The surface of the target that the binder covers is built mainly from two helical stretches, one near the start of the chain and one in its later half, with short loops along the edge. It is a mixed surface: leucine, isoleucine, methionine and proline offer greasy patches, while glutamates set among them carry negative charge. The target is a GIY-YIG domain-containing protein from Staphylococcus, and the binder is an 82-residue, three-helix minibinder. Structures and binding effects alike are computed by models, and none is measured.

Target sequence: MLNLKQLYKEYKKEIEGIRNGPRFKLDKTTINTTISKEARGVYGLWHNNKLIYIGQSGMGKTQKLAQRVRQYTNKTDTGIKNMKEYLENNNIEYKELEFCYIEIEEKPLILIVETVLISYFQKAYPDSMVVNKKYLE

Starting binder sequence: SDDDDEEDEEIREAARKEAEKVLKEMRRALKAGKLSKNLLKYLRKLRKILKKYEDNFSDKWPDFFEEIRQKILQILAENAQQ

Here is the predicted structure of the unmutated complex.
Amino acid sequence: MLNLKQLYKEYKKEIEGIRNGPRFKLDKTTINTTISKEARGVYGLWHNNKLIYIGQSGMGKTQKLAQRVRQYTNKTDTGIKNMKEYLENNNIEYKELEFCYIEIEEKPLILIVETVLISYFQKAYPDSMVVNKKYLE
Amino acid sequence: SDDDDEEDEEIREAARKEAEKVLKEMRRALKAGKLSKNLLKYLRKLRKILKKYEDNFSDKWPDFFEEIRQKILQILAENAQQ
């Protein structure tokens, strides 16, 4: 309880950006027109108004947010194995998913924020983050 | 060049050692029941360590980032179970 209050106070912008920020249909055209080519930061994937996954991109030199999120639109991509398995096992189609994101310029902050958001949402919303929980082990 | 790769690996190893020191402190605090009240302090320390090396981050660093990420998530998950 106290931990969630302190995390929320410190990371309110990022938490609210994922929790209540705009959500978009998960398709290439929408990604390309919504996420700046140079944006880095954290993204969330949603199904039926439930946050199922948080990830990040942009700590290295070449991969950015838009590129990473586009991977989820490609059924043959090997970098989304855990999400693919979850969707197949639950008879969920990719077109049922939405994405949200927050831009983070500072590379070290991306790693910290991702871990904070995963932990915050797992505790604050116990039925969320099902893909992260299953494949964290 | 090969010399650049060795220098980059040495820098990555230095960053890893500094980060591991903070992660060990976090694990000690977790064991003592004190991590929750000190969590922001440790996260700020980790961010500061990584910032020292920010200009060295390259496409050869993803394994390092994943290592640190997994350790933080494991510590936070254990803390949440209390």

In the starting model, the binder's helices 2 and 3 make the contacts. Helix 2 runs from the target's first helix, around Leu7 and Glu10, towards Glu106 and Pro108. Helix 3 lies along the target's later helix, near Leu111, Glu114 and Thr115. This starting binder is the first template, and each design changes one or two of its residues.

The first design carries p.Leu40Glu. Leu40, on binder helix 2, rests on the target's Gln6, Leu7, Glu10 and Tyr11. It is p.Leu40Glu whose consequences for binding are reported here: binding is predicted to worsen greatly, and the template stays. The new Glu40 sits close to the target's Glu10, and two negative charges probably repel each other where a greasy contact used to be.

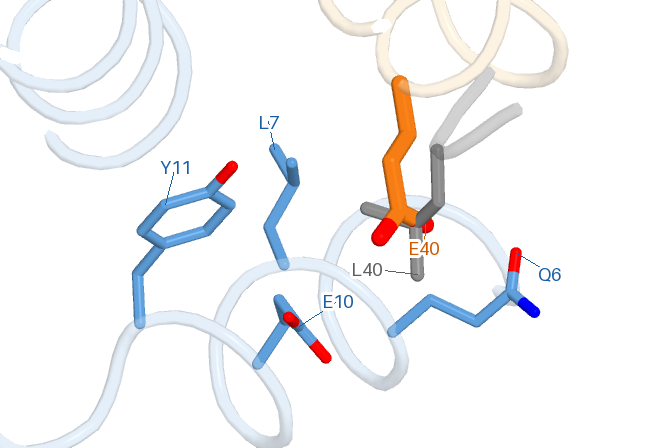
Close-up of p.Leu40Glu, with the old side chain in gray, the new one in orange and the target's Gln6, Leu7, Glu10 and Tyr11 in blue. These views use one predicted model apiece and draw its polar contacts as dashes; the text goes by what most predictions agree on, which may be fewer bonds.

Next comes p.Arg44Lys/p.Leu76Lys. Arg44, on helix 2, forms a salt bridge with the target's Glu10; Leu76, on helix 3, packs against the target's Thr115. Against the target, the double mutant is predicted to perform much worse than the template, which is kept. Neither new lysine holds a steady contact, the pose shifts, and the binder's Ile72 also loses Thr115. Lysine keeps the positive charge at 44 but puts a new one in place of a greasy side chain at 76, which may be the costlier change; the pair does not settle it.

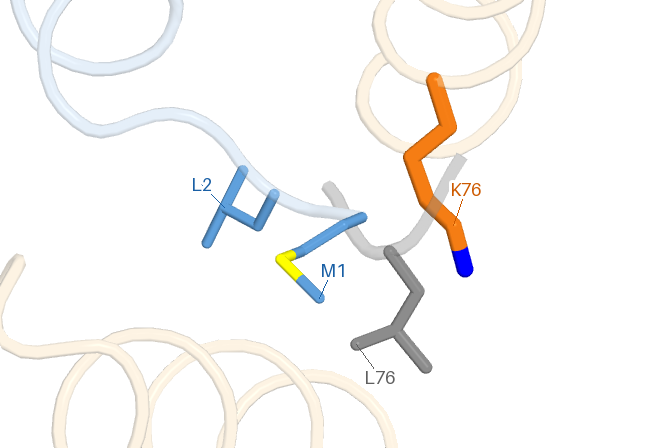
Close-up of p.Leu76Lys, with the old binder laid onto the new pose, near the target's Met1 and Leu2.

The next design pairs two trims on helix 3, p.Ile68Ala/p.Leu76Val. Ile68 only grazes the target's Leu111, while Leu76 packs against Thr115. When you put both mutations into the template, predicted affinity for the target roughly holds, so nothing is carried forward. Ala68 still grazes Leu111, Val76 lightly meets Thr115 and Ser119, and the binder's Ser36 gains a contact with the target's Met1. Both new side chains are smaller but still nonpolar, which may be why little changes.

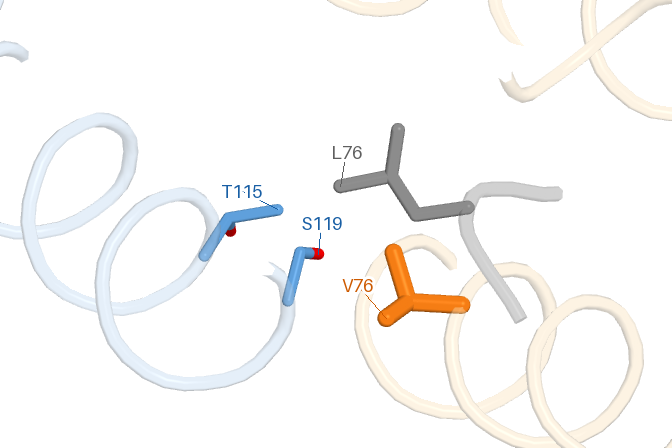
Close-up of p.Leu76Val beside the target's Thr115 and Ser119.

Now p.Leu39Gln/p.Asp59Trp. Leu39, on helix 2, lightly touches the target's Asn3 and Leu7; Asp59, in the loop before helix 3, lightly touches Lys61. It is this pair whose consequences are reported here: predicted binding worsens greatly, and the template remains. The model gives no trustworthy pose, so the new contacts cannot be read. Glutamine is polar where leucine was greasy, and tryptophan removes a negative charge near a lysine; either could hurt.

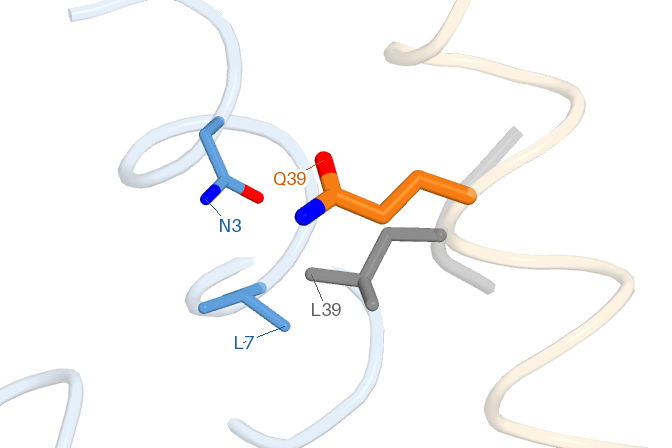
Close-up of p.Leu39Gln, laid onto the earlier design's pose, near the target's Asn3 and Leu7.

The next mutation is p.Leu50Phe. Leu50, on helix 2, packs against the target's Pro108. Against the target, the Phe50 form is predicted to perform worse than the template, which stays in place. Phe50 keeps Pro108 and adds Leu111, while the binder's Leu39 and Trp61 gain Thr115 and Met59. The contacts therefore do not explain the loss; the larger aromatic ring may simply fit less well.

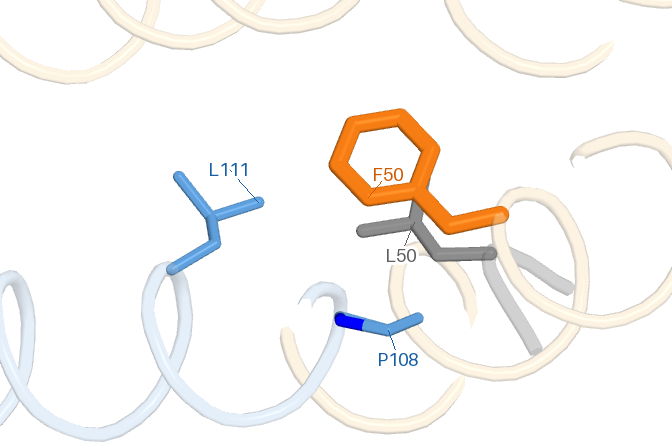
Close-up of p.Leu50Phe beside the target's Pro108 and Leu111.

Two positive residues on helix 2 change in p.Arg47Asn/p.Lys51Asp. Arg47 forms a salt bridge with the target's Glu106 and packs on Leu109 and Ile112; Lys51 packs on Glu106 and Pro108. When you put this pair into the binder, predicted affinity falls greatly, and the template is unchanged. Asn47's side chain hydrogen-bonds to the backbone of Pro108, but Asp51 finds no steady partner. The pose shifts: the binder's Glu54 gains Lys61 and Leu35 gains Leu2, while Arg44 loses its salt bridge with Glu10, Leu40 loses Gln6 and Leu50 loses Pro108. Removing two positive charges near Glu106 is a likely cause, though the pair cannot say which matters more.

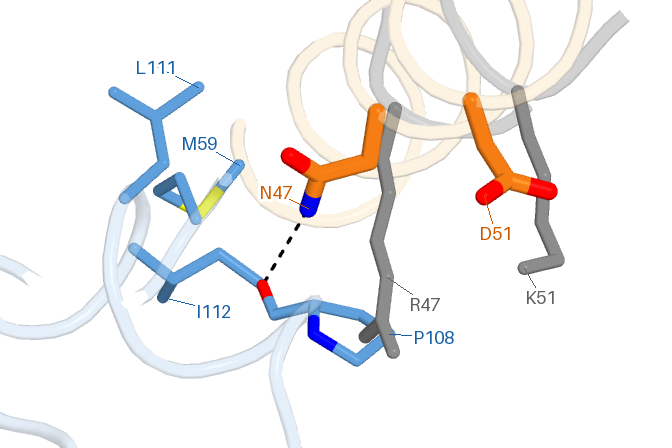
Close-up of p.Arg47Asn/p.Lys51Asp, with the old binder laid onto the new pose, near the target's Met59, Pro108, Leu111 and Ile112.

On helix 3, p.Ile72Tyr replaces an isoleucine that packs against the target's Thr115. It is p.Ile72Tyr whose consequences are reported here: binding is predicted to worsen greatly, and the template is kept. Tyr72 still packs on Thr115, and the shifted pose even brings Ser36, Arg47 and Trp61 of the binder onto Met1, Pro108 and Met59. The contact list does not account for the drop; tyrosine's extra bulk may be what displaces the helix.

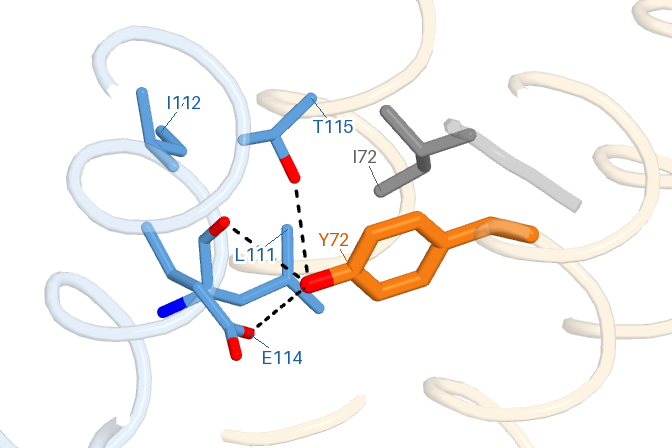
Close-up of p.Ile72Tyr near the target's Leu111, Ile112, Glu114 and Thr115.

The following design is p.Glu7Ile/p.Arg47Glu. The binder's Glu7, on helix 1, has no steady contact with the target, whereas Arg47 holds the salt bridge with Glu106 and packs on Leu109 and Ile112. Against the target, this form is predicted to perform much worse than the template, which is retained. The pose is too uncertain to interpret. Reversing the charge at 47 gives up the salt bridge, but the change at 7 comes with it, so the blame stays open.

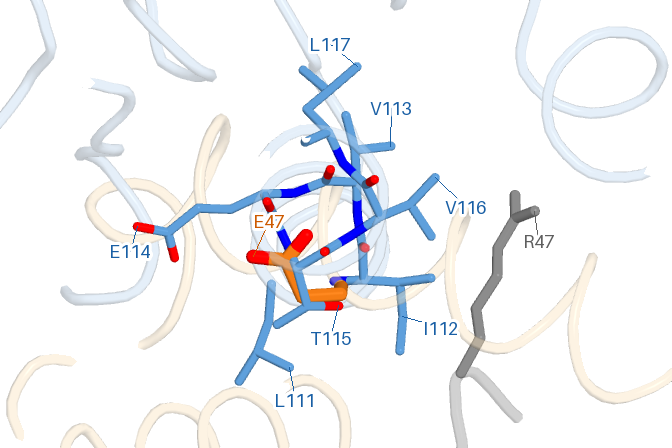
Close-up of p.Arg47Glu, laid onto the earlier design's pose, near the target's residues Leu111 to Leu117.

Next is p.Lys37Tyr/p.Leu50Ile, both on helix 2. Lys37 only brushes the target's Gln6, and Leu50 packs on Pro108. When you put these two into the binder, predicted affinity falls greatly; the template stays. Tyr37 has no steady contact, yet Ile50 reaches Met59, Pro108 and Leu111. More contacts accompany a poorer prediction, and nothing listed explains why.

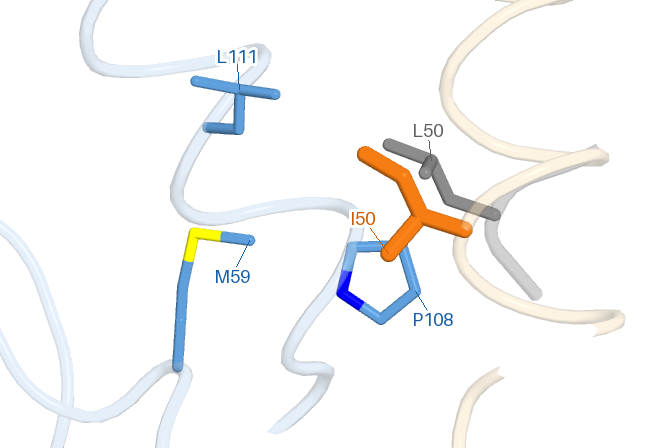
Close-up of p.Leu50Ile beside the target's Met59, Pro108 and Leu111.

Position 50 returns alone as p.Leu50Ala, again replacing the leucine on the target's Pro108. It is p.Leu50Ala whose consequences are reported here: predicted binding worsens greatly, and the template holds its place. Ala50 still touches Pro108, but its small side chain probably buries much less greasy surface.

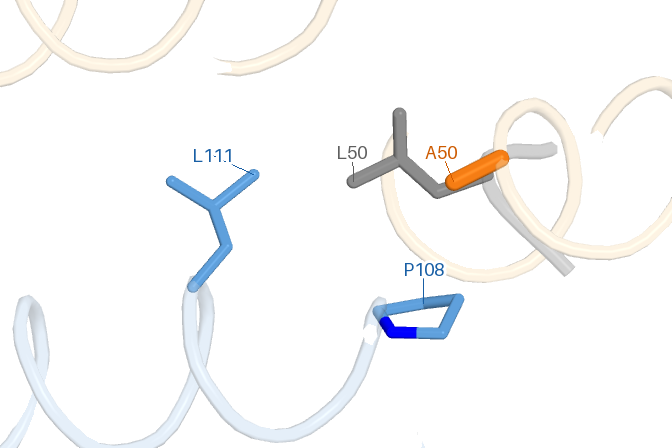
Close-up of p.Leu50Ala beside the target's Pro108 and Leu111.

Near the start of helix 2, p.Ser36Ala changes a serine that just grazes the target's Asn3. Against the target, the Ala36 form is predicted to perform better than the template, and it becomes the new template. Ala36 now packs on Asn3, and the pose shifts. Phe57 gains Met59, Arg69 gains Thr115 and Leu73 gains Ser119, while Arg44 loses its salt bridge with Glu10 and Leu76 loses Thr115. Dropping the polar hydroxyl may allow the closer fit at Asn3.

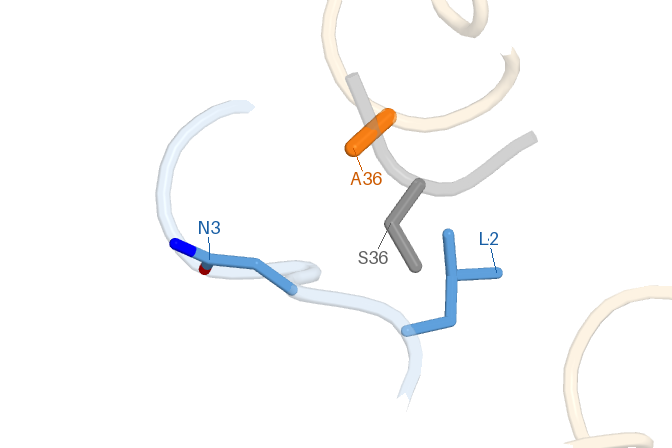
Close-up of p.Ser36Ala beside the target's Leu2 and Asn3.

From this Ala36 template, p.Lys60Asn changes a loop residue with no steady contact with the target. When you put p.Lys60Asn into the binder, predicted affinity about holds, and the template does not change. Asn60 has no steady contact either, which fits the flat result.

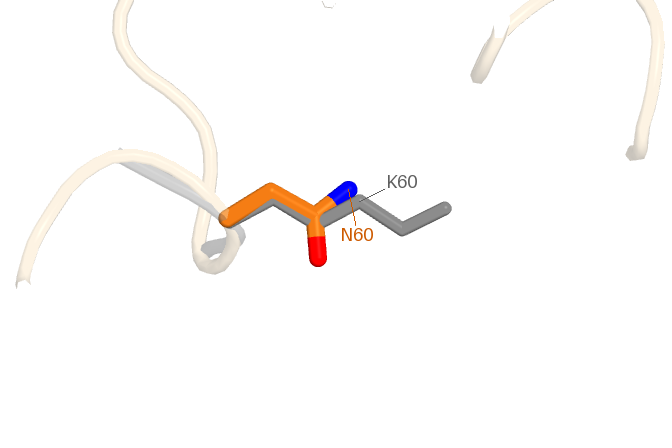
Close-up of p.Lys60Asn, with no target residue near enough to be drawn.

The next design is p.Arg47Asn/p.Arg69Leu. In the current template, Arg47 bridges to the target's Glu106 and packs on Leu109; Arg69, on helix 3, bridges to Glu114 and packs on it and Thr115. It is this double mutant whose consequences are reported here: binding is predicted to worsen greatly, so the template stays. The pose is not reliable enough to show new contacts. Both mutations remove a positive charge facing a glutamate, a plausible shared cause.

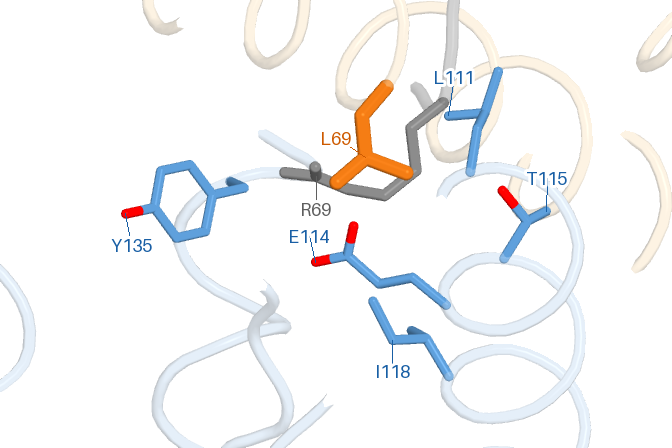
Close-up of p.Arg69Leu near the target's Leu111, Glu114, Thr115, Ile118 and Tyr135.

Now p.Arg47Glu/p.Asn79Leu. Arg47 has the contacts just described, and Asn79, near the end of helix 3, packs on the target's Met1. Against the target, this form is predicted to perform better than the template and replaces it. Glu47 packs on Pro108, and Lys51 takes up a salt bridge with Glu106. Leu79 packs on Asn3 and Leu4, and its backbone hydrogen-bonds to Asn3. Arg44 regains Glu10, and Leu50 gains Leu111. The greasy Leu79 meeting Leu4 probably helps, but the two mutations are not separated.

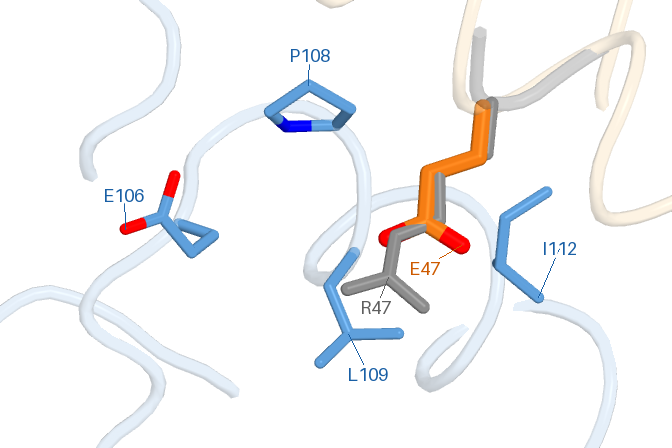
Close-up of p.Arg47Glu near the target's Glu106, Pro108, Leu109 and Ile112.

On the new template comes p.Leu73Glu/p.Leu76Val. Leu73, on helix 3, packs among the target's Thr115, Ile118, Ser119 and Leu136; Leu76 now packs on Leu4 and Leu7. When you put both into the binder, predicted affinity falls greatly, and the template is kept. No dependable pose emerges. A charged glutamate in place of Leu73 is poorly suited to a partly greasy site, though the valine may contribute too.

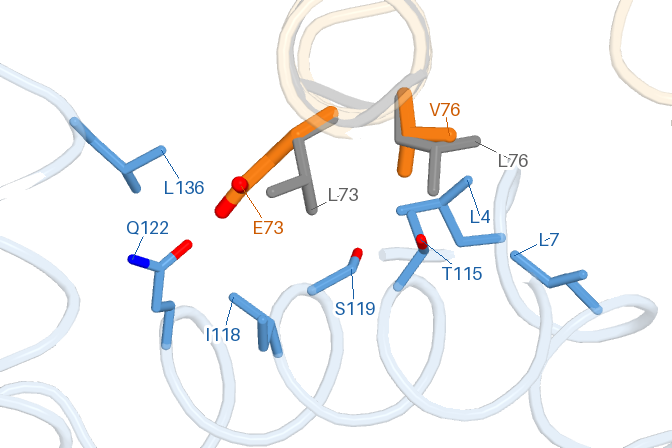
Close-up of p.Leu73Glu/p.Leu76Val, laid onto the earlier design's pose, near the target's Leu4, Leu7, Thr115, Ile118, Ser119, Gln122 and Leu136.

Position 68 is tested alone with p.Ile68Ala. In this template Ile68 packs firmly on the target's Leu111. It is p.Ile68Ala whose consequences are reported here: binding is predicted to worsen, and the template stands. Ala68 only grazes Leu111. The starting pose had little contact here to lose; this one has more, which may be why the trim now costs something.

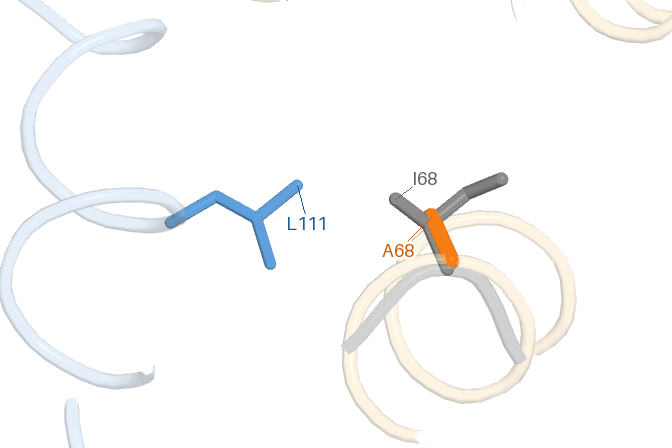
Close-up of p.Ile68Ala beside the target's Leu111.

The next design is p.Phe57Leu/p.Leu73Asn. Phe57, in the loop before helix 3, packs on the target's Met59 and Lys107; Leu73 fills the same site as before, among Thr115, Ile118, Ser119 and Leu136. Against the target, the double mutant is predicted to perform much worse than the template, which remains. Again the pose is too uncertain to read. Polar asparagine probably suits the site at 73 poorly, but the loss of the aromatic ring at 57 is not excluded.

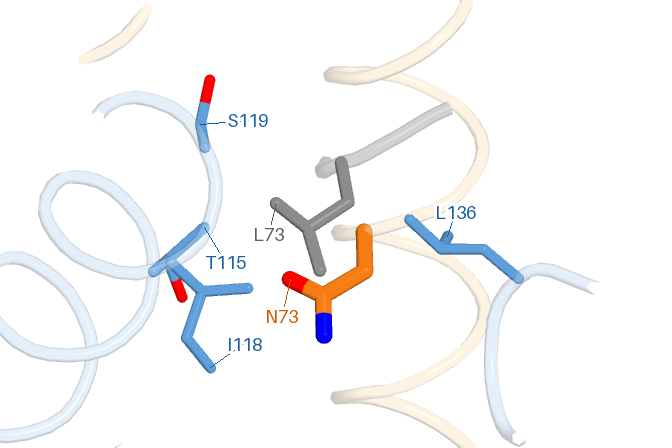
Close-up of p.Leu73Asn near the target's Thr115, Ile118, Ser119 and Leu136.

The overall best design is therefore the starting binder with p.Ser36Ala/p.Arg47Glu/p.Asn79Leu. It is predicted to bind far better than the start, with a confidently modelled interface.

Best binder sequence: SDDDDEEDEEIREAARKEAEKVLKEMRRALKAGKLAKNLLKYLRKLEKILKKYEDNFSDKWPDFFEEIRQKILQILAELAQQ

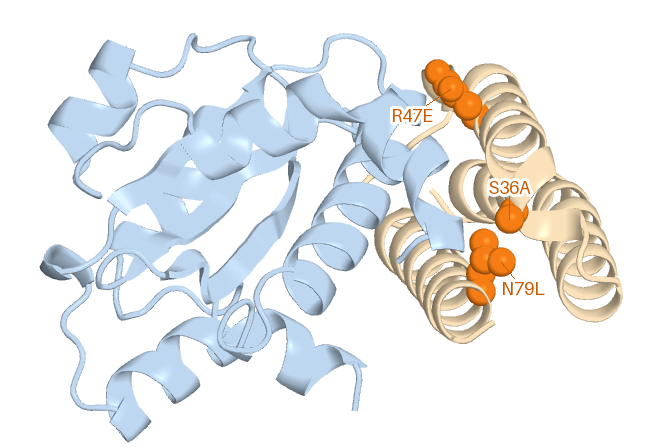
The whole complex, with the target in pale blue, the binder in pale orange and the side chains that differ from the start as orange spheres.

What does this target want from a binder? The predictions favor a greasy stripe along helices 2 and 3. Leu40 suits the target's Leu7 and should not become acidic beside Glu10. Leu50 suits Pro108 and Leu111: alanine and phenylalanine are each predicted to be worse alone, and isoleucine fares poorly in a pair. Ile72 is favored over tyrosine at Thr115. Ile68 matters once it packs on Leu111.

Leu73 probably needs to stay greasy, since glutamate and asparagine both fare badly there, though always with a partner mutation. Leu76 is less clear: valine is tolerated in one pair and not in another, while lysine appears only in a poor one. Small Ala36 is favored beside Asn3, and Leu79 beside Leu4 belongs to a favorable pair.

Around that stripe, the target's glutamates invite positive charge: Arg44 faces Glu10, Lys51 faces Glu106 and Arg69 faces Glu114. Their removal was tried only in pairs, and the Ala36 design improves even without the Arg44 bridge, so no single bridge is proven essential. Position 47 stays open, because glutamate appears in both a poor pair and a favorable one. The predictions advise against placing acids or polar groups in the greasy contacts, and against assuming that more contacts mean stronger binding.